The target is the molybdopterin synthase sulfur carrier subunit from Alphaproteobacteria: MATILFLGRLRESVGAGALTVTLPAGVRDTERLRDWLAAEHPALREPSVRIAVNAELHPRQTPLDDGDEIAFLPPVSGG

The starting binder is a nanobody, numbered sequentially along its chain like the target: EVQLVESGGGVVQPGGSLRLSCAASGSILGDQDNAWYRQAPGKQRELVALISYDESTVSADSVKGRFTISRVNAKDTVYLQMNSLRPEDTALYYCYMQVYYGGKDLEYWGQGTLVTVSS

The predicted pose of the binder on its target:
Amino acid sequence: MATILFLGRLRESVGAGALTVTLPAGVRDTERLRDWLAAEHPALREPSVRIAVNAELHPRQTPLDDGDEIAFLPPVSGG
Amino acid sequence: EVQLVESGGGVVQPGGSLRLSCAASGSILGDQDNAWYRQAPGKQRELVALISYDESTVSADSVKGRFTISRVNAKDTVYLQMNSLRPEDTALYYCYMQVYYGGKDLEYWGQGTLVTVSS
């Protein structure tokens, strides 16, 4: 089981601030995770949406393990 | 306008503890996600810990088990409890807040509080 957080407006787009899921066998990196979730939640496909794994923001494909802490982050503007 | 003010930084010996505070002032309208970042001399700024609106947390592997982020909404204050401090934790620590309101995500940064861990 993995817990995936959705920050800011992504909470509204997904309808939840977190999802607890069993990752399919083929979903073992951030790019595949995005594609898998975007089938049900299209907003996650937007390139400006970033993924953090264990609090590290990765511009590239990053491997995932079931114990990893994952967050989807929307783009932000200065306040 | 939201302003963030950090406090609690200082000089501490290895193995020691510090508690950083981040007080928010002004009207916070909307859902907030909070974080602490740090920047050591000569390094890029990095996320240390994050607490979401729903109070779920994420921490960097380098601090997991040693640092704890928390939030007291009644005080509009976010904390970072730092235990078992190491010299590599020496950095300027920044409070961060992201607010979702009116279809927008806005970010706010504090000015930073210095933590020095030295023998």

All structures and outcomes here are computed predictions, with no experiment to confirm them.

The first design combines D33K in CDR1 with Y100E in CDR3, and computed binding goes down sharply. Asp33 originally rests on target Leu7, hydrogen-bonds to the Gly8 backbone and forms a salt bridge with Arg11. Tyr100 covers target Gly8, Arg9 and Glu12, hydrogen-bonding to the last. The variant has no reliable pose. Each mutation could bring like charges together, lysine near target Arg11 and glutamate near Glu12, but their effects cannot be separated.

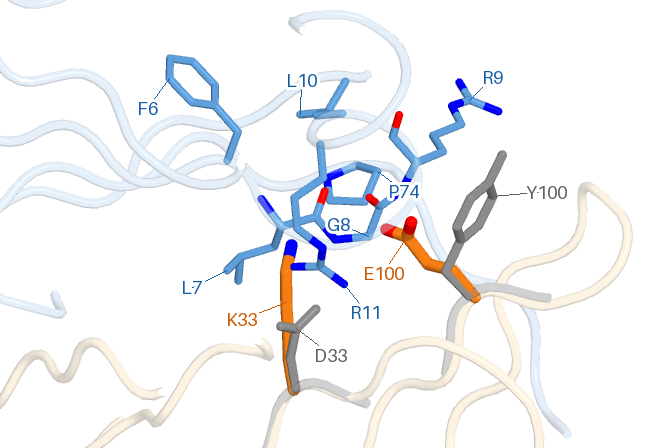
D33K and Y100E laid onto the earlier pose near target Leu7, Gly8, Arg9 and Arg11, with old side chains gray, new ones orange and target residues blue. Only one of the repeated predictions is pictured each time, with dashes for its possible hydrogen bonds; some don't hold up in repeat predictions, and the text doesn't count them.

With L50D in CDR2 and L106M in CDR3, the design comes out far behind in the prediction. In the starting binder, Leu50 touches target Leu7 and Leu106 touches target Gly79. The model cannot place the variant with confidence. A carboxylate against a leucine is a plausible cost, though the methionine may also contribute.

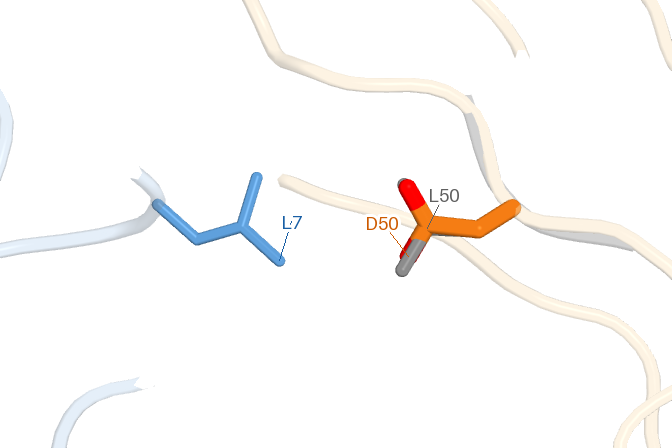
L50D laid onto the earlier pose beside target Leu7.

Changing the same positions with L50I and L106S is predicted to be about neutral. Ile50 keeps the hydrophobic contact with target Leu7, while Ser106 has no lasting partner. Binder Asp105 stops packing on target Arg9, and binder Glu107 loses its backbone hydrogen bonds to target Ser77 and Gly79. This grip on the target's tail appears dispensable here.

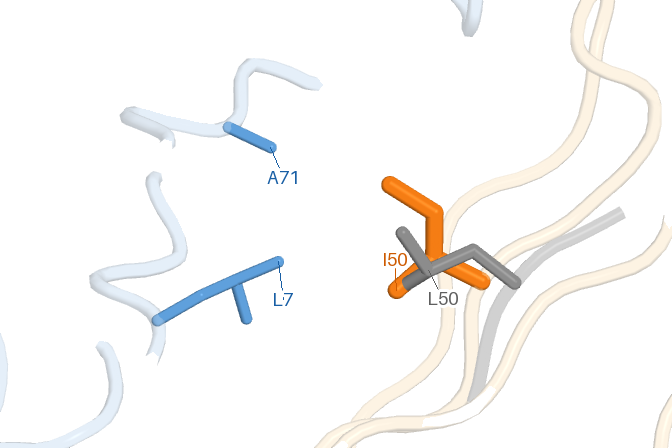
L50I with target Leu7 and Ala71.

Y100L on its own ranks lower in the prediction. Leucine has neither the broad ring that lies over target Gly8, Arg9 and Glu12 nor a group to hydrogen-bond with Glu12, and the pose becomes uncertain. Hydrophobic bulk alone seems insufficient on this charged patch.

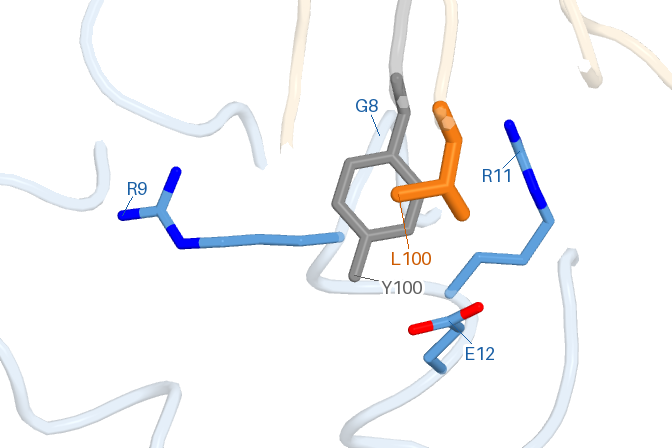
Y100L among target Gly8, Arg9, Arg11 and Glu12.

Pairing D33S with Y100W is predicted to be strongly deleterious. Serine gives up the charge that pairs with target Arg11, and tryptophan keeps an aromatic ring but changes its shape and removes the tyrosine hydroxyl. With no dependable pose and two changes at once, tryptophan cannot be judged separately.

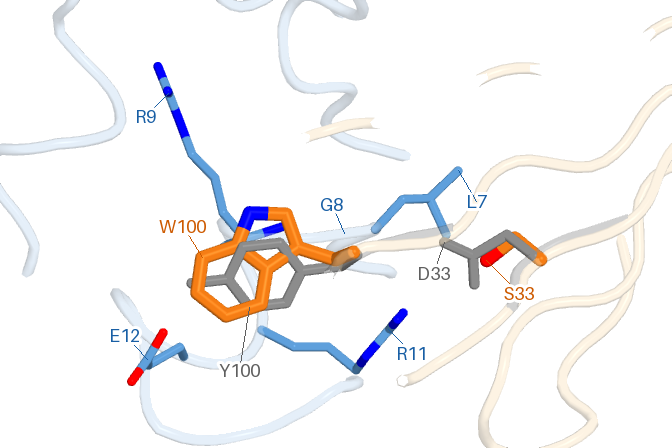
D33S and Y100W laid onto the earlier pose near target Leu7, Gly8, Arg9, Arg11 and Glu12.

Next come S56P and Y100K, and computed binding drops a long way. Ser56 in CDR2 normally sits against target Leu5, and proline could distort its loop. Lysine at binder position 100 might pair with target Glu12, but it also brings positive charge toward Arg9. No convincing complex emerges to test either idea.

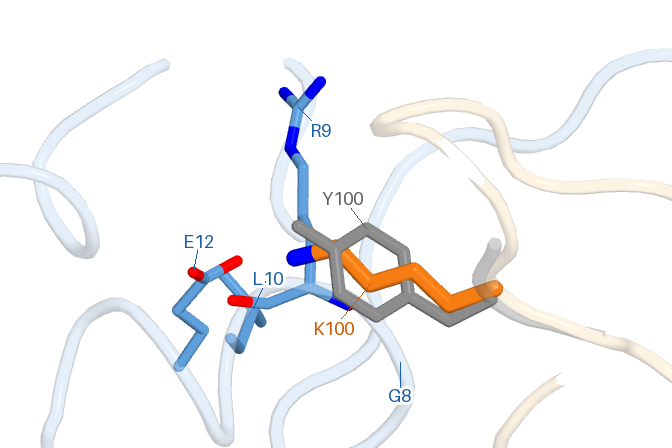
Y100K laid onto the earlier pose near target Gly8, Arg9 and Glu12.

The design carrying Q98G in CDR3 falls behind in the prediction. Gln98 packs against target Pro74 and Val76, and with glycine the binding geometry is unresolved. Removing the side chain probably leaves a gap and may loosen the loop.

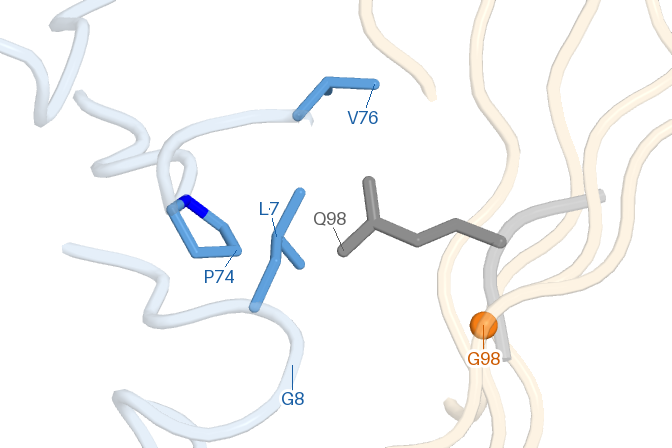
Q98G facing target Leu7, Gly8, Pro74 and Val76.

With D54E and V58N, both in CDR2, computed binding goes up. Asp54 only grazes target Arg11, Gly17 and Ala18, whereas the longer Glu54 lies against Arg11 and forms a salt bridge with it. Val58 touches target Leu5, Asn54, Ala55 and Glu69, of which Asn58 keeps only Glu69. Binder Leu50 and Tyr53 also stop packing on target Leu7 and Arg11, respectively. The new salt bridge may outweigh the lost packing, although neither mutation is tested alone. This design becomes the running best.

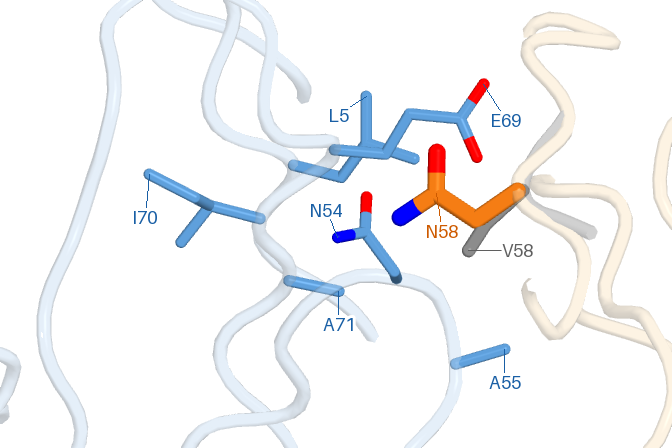
V58N near target Leu5, Asn54, Ala55 and Glu69.

Adding E54A and T57H to the new running best sends the design far down the predicted ranking. Alanine cannot keep the salt bridge to target Arg11, and histidine adds bulk where Thr57 only brushes target Glu69. The model finds no trustworthy pose. The result fits a role for binder Glu54 without isolating it.

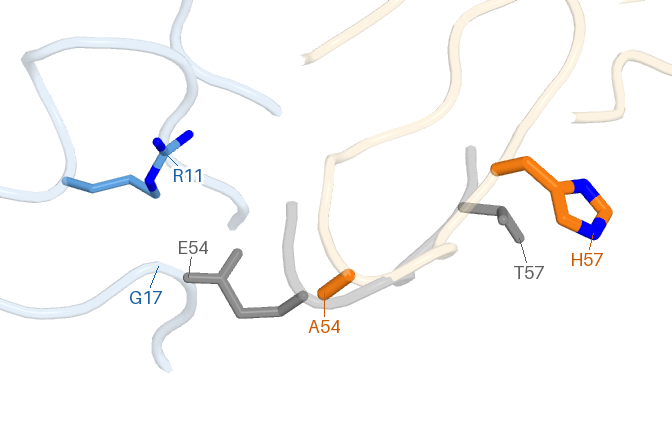
E54A and T57H with target Arg11 and Gly17.

Y53K together with S56T leaves computed binding essentially unchanged. Lys53 packs against target Arg11, which Tyr53 hardly reaches in the running best, and Thr56 keeps the serine's contact with target Leu5. The added packing may be offset by the neighboring positive charges. Neither mutation is kept.

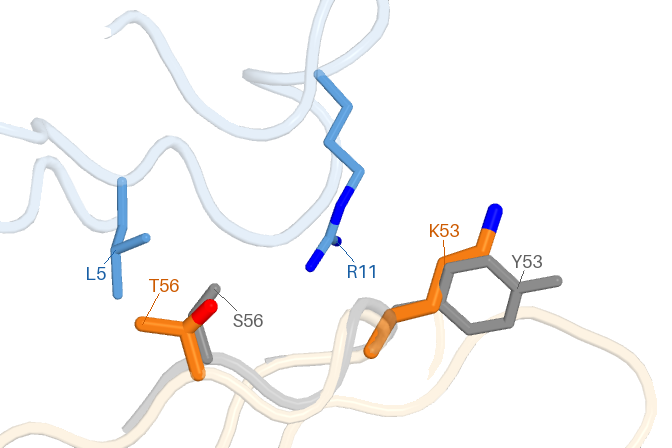
Y53K and S56T with target Arg11 and Leu5.

The combination of E54D and D105T comes out far behind in the prediction. In the running best, CDR3 residue Asp105 packs on target Gly8, Arg9, Pro74 and Val76. It also forms a salt bridge with Arg9, hydrogen-bonds to that residue's backbone and pairs backbone to backbone with Ser77. Threonine removes the charge, while aspartate at binder position 54 shortens the reach toward target Arg11. Both salt bridges are thus at risk, and the pose is no longer well defined.

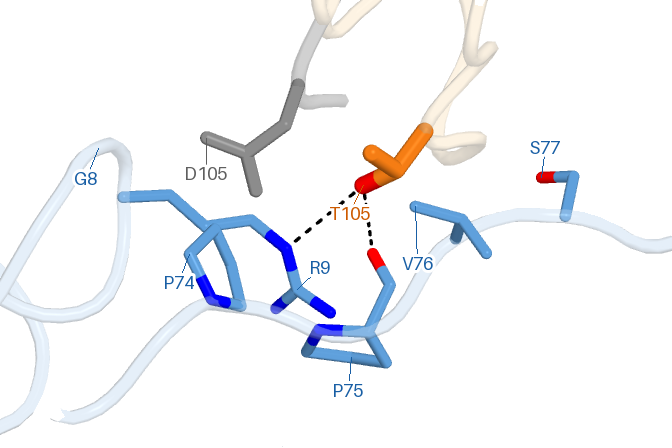
D105T near target Gly8, Arg9, Pro74, Val76 and Ser77.

D105Y alone is predicted to be highly deleterious. A large neutral ring replaces the small carboxylate between target Arg9 and Pro74, and no credible pose remains. This position appears to need the aspartate's charge, its compactness or both.

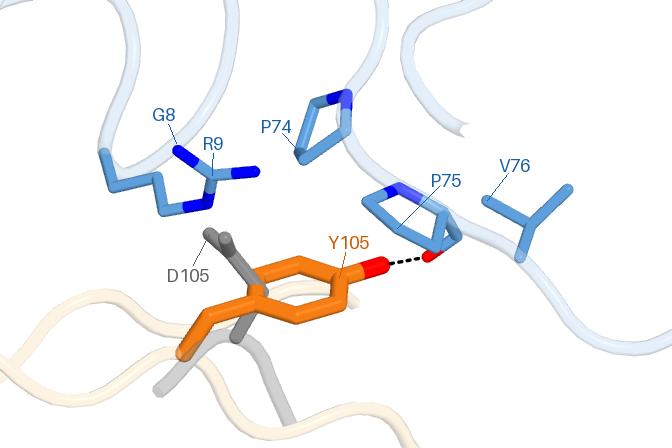
D105Y near target Gly8, Arg9, Pro74 and Val76.

Q98L ranks higher in the prediction. Where glutamine touches target Pro74 and Val76, leucine keeps Pro74 and trades Val76 for Leu7 and Gly8. A branched hydrocarbon probably suits this nonpolar spot better than an amide, and it fills space that glycine would leave empty. Binder Asp105 loses its backbone hydrogen bond to target Ser77, apparently an affordable cost. Leu98 joins Glu54 and Asn58 in the running best.

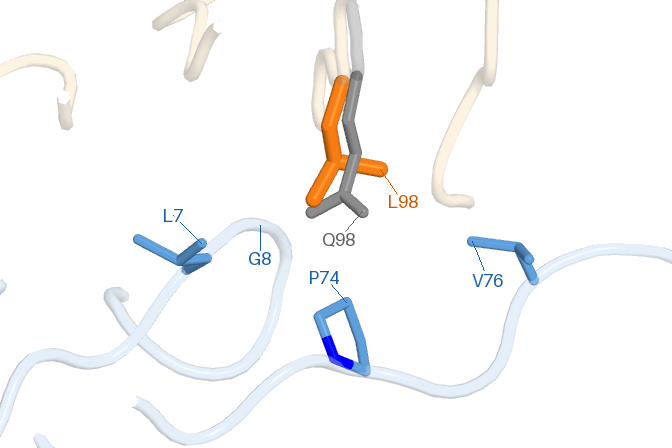
Q98L among target Leu7, Gly8, Pro74 and Val76.

With S52L in CDR2, computed binding goes down steeply. Ser52 makes only glancing contact with target Leu7 and Arg11, while leucine presses on Leu5, Leu7 and Gly17. Binder Asn58 gains contact with target Leu5, but Ser56 loses it. Binder Ser59 also loses its backbone hydrogen bond to target Glu69, and Leu98 leaves target Gly8. The larger side chain seems to push its neighbors out of position.

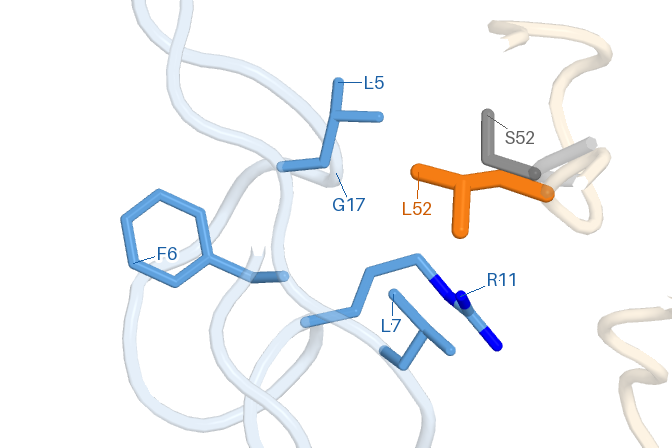
S52L near target Leu5, Leu7, Arg11 and Gly17.

The design with D33V ranks much lower in the prediction. Valine still touches target Leu7 but can make neither the hydrogen bond to the Gly8 backbone nor the salt bridge to Arg11. Binder Leu98 also loses target Leu7 and Gly8. Binder Asp31 picks up a salt bridge to target Arg11, and binder Leu50 and Tyr53 regain their packing, without making up the loss. The carboxylate at position 33 looks like a central anchor.

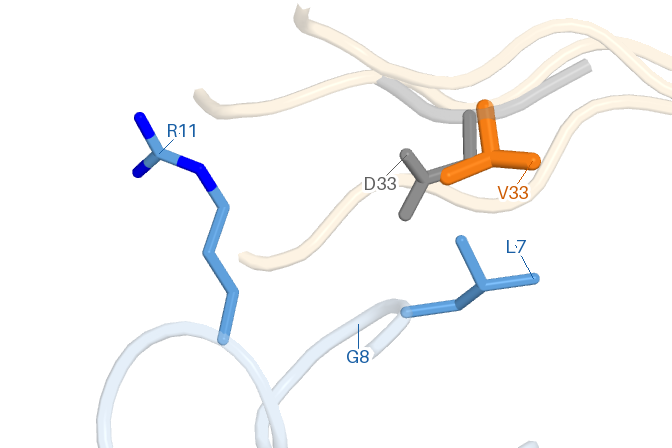
D33V beside target Leu7, Gly8 and Arg11.

L98F is predicted to be severely deleterious. Phenylalanine keeps target Gly8 and Pro74 but exchanges Leu7 for Val76. Nearby, binder Asp105 loses its hydrogen bond to the target Arg9 backbone and its packing on Pro74. The ring is probably too large for a space that leucine fits.

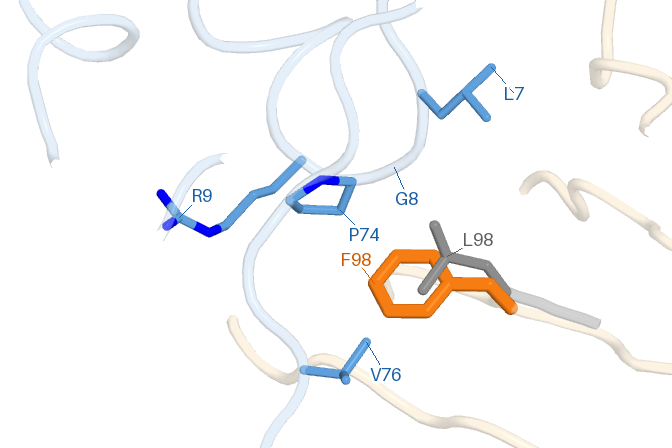
L98F among target Leu7, Gly8, Arg9, Pro74 and Val76.

Combining S52V with T57A brings a large fall in computed binding. Val52 packs on target Leu5 and Leu7, and Ala57 lacks even the threonine's faint contact with Glu69. Binder Asp31, Leu50 and Tyr53 gain the same contacts as with D33V, but binder Glu54 loses its hold on target Arg11, and Ser59 its backbone bond to target Glu69. That bond also breaks with S52L, suggesting that bulk at position 52 displaces CDR2, though Ala57 may share responsibility.

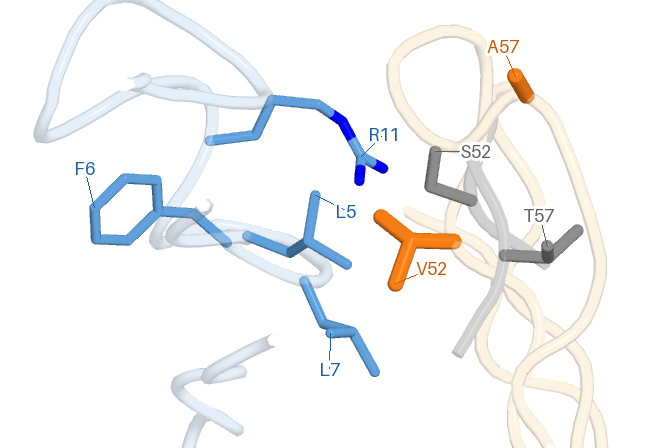
S52V and T57A near target Leu5, Leu7 and Arg11.

Y100D comes out behind in the prediction. Aspartate still touches target Gly8 and Arg9, but the tyrosine's packing on Glu12 gives way to a close approach of two negative charges. Binder Glu54 also packs less against target Arg11. As with leucine, losing the ring probably matters, and here repulsion may add to the cost.

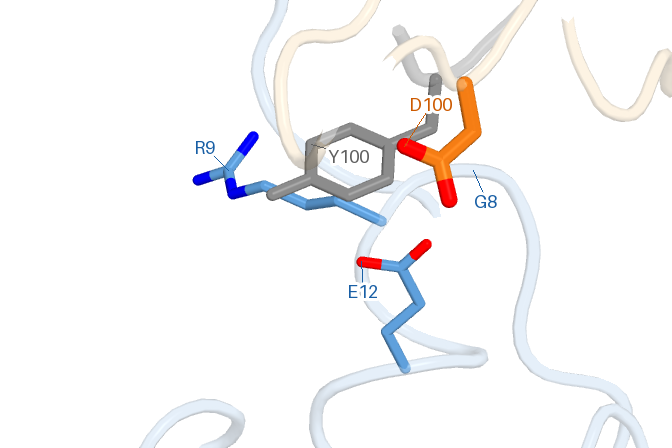
Y100D near target Gly8, Arg9 and Glu12.

S59F in CDR2 with E107D in CDR3 is predicted to be beneficial. Phe59 keeps the backbone hydrogen bond to target Glu69, and its ring adds no evident contact. Glu107 packs on target Val76 in the running best, whereas the shorter Asp107 sits against Ser77 and hydrogen-bonds to both its backbone and side chain. Binder Tyr96 and Trp109 now meet target Val76, and binder Lys64 packs against target Glu69. A better-seated target tail could explain the gain, but the two mutations are not separated. Both are kept.

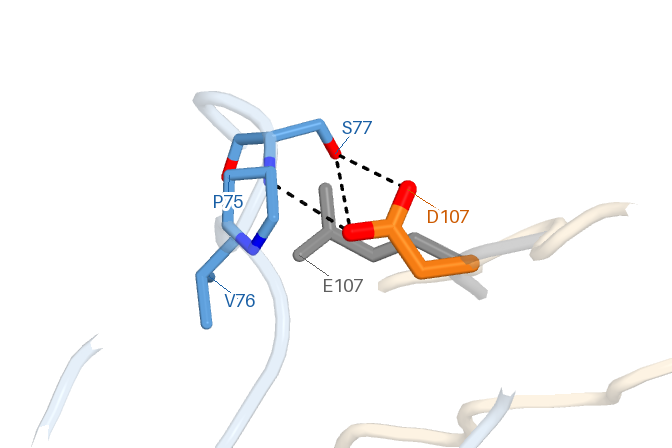
E107D beside target Pro75, Val76 and Ser77.

This is the best design overall, carrying D54E, V58N, S59F, Q98L and E107D. It ranks far above the start in the prediction and has a confidently modelled interface.

Its sequence is: EVQLVESGGGVVQPGGSLRLSCAASGSILGDQDNAWYRQAPGKQRELVALISYEESTNFADSVKGRFTISRVNAKDTVYLQMNSLRPEDTALYYCYMLVYYGGKDLDYWGQGTLVTVSS

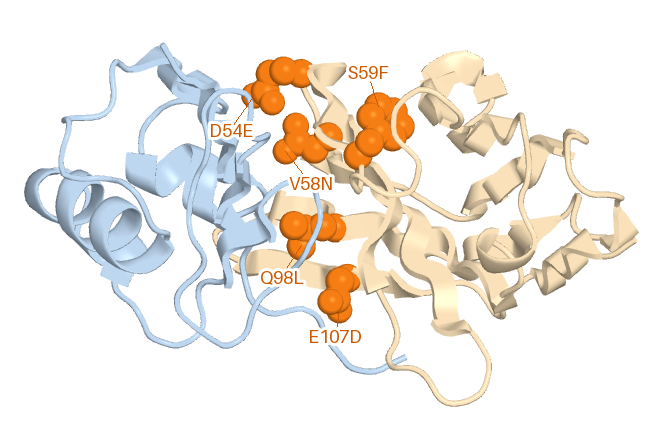
The whole final complex, with the target pale blue, the binder pale orange and side chains that differ from the start shown as orange spheres.

The predictions favor a binder that meets the target's two arginines with carboxylates. Binder Asp33 pairs with target Arg11 and Asp105 with target Arg9, each also hydrogen-bonding to the target backbone, and replacing either alone is very costly. Binder Glu54 reaches Arg11 as well, though the evidence for it comes from paired mutations. Binder position 98 favors a medium-sized aliphatic side chain against target Leu7, Gly8 and Pro74, and position 100 favors tyrosine across target Gly8, Arg9 and Glu12.

Around this core, the best model holds target Val76 with binder Tyr96 and Trp109, and target Ser77 with Asp107 and Trp109. On the other flank, binder Asn58, Lys64 and the backbone of residue 59 engage target Glu69, while binder Asp61 and Lys64 hydrogen-bond to target Asn54. Binder Leu47 and Ser56 add packing on target Ala55 and Leu5, respectively.

The predictions argue against removing the anchoring carboxylates, adding hydrophobic bulk at binder position 52, putting glycine or phenylalanine at 98, or trading Tyr100 for leucine or an acid. They favor new contacts only where the existing salt bridges and close fit survive.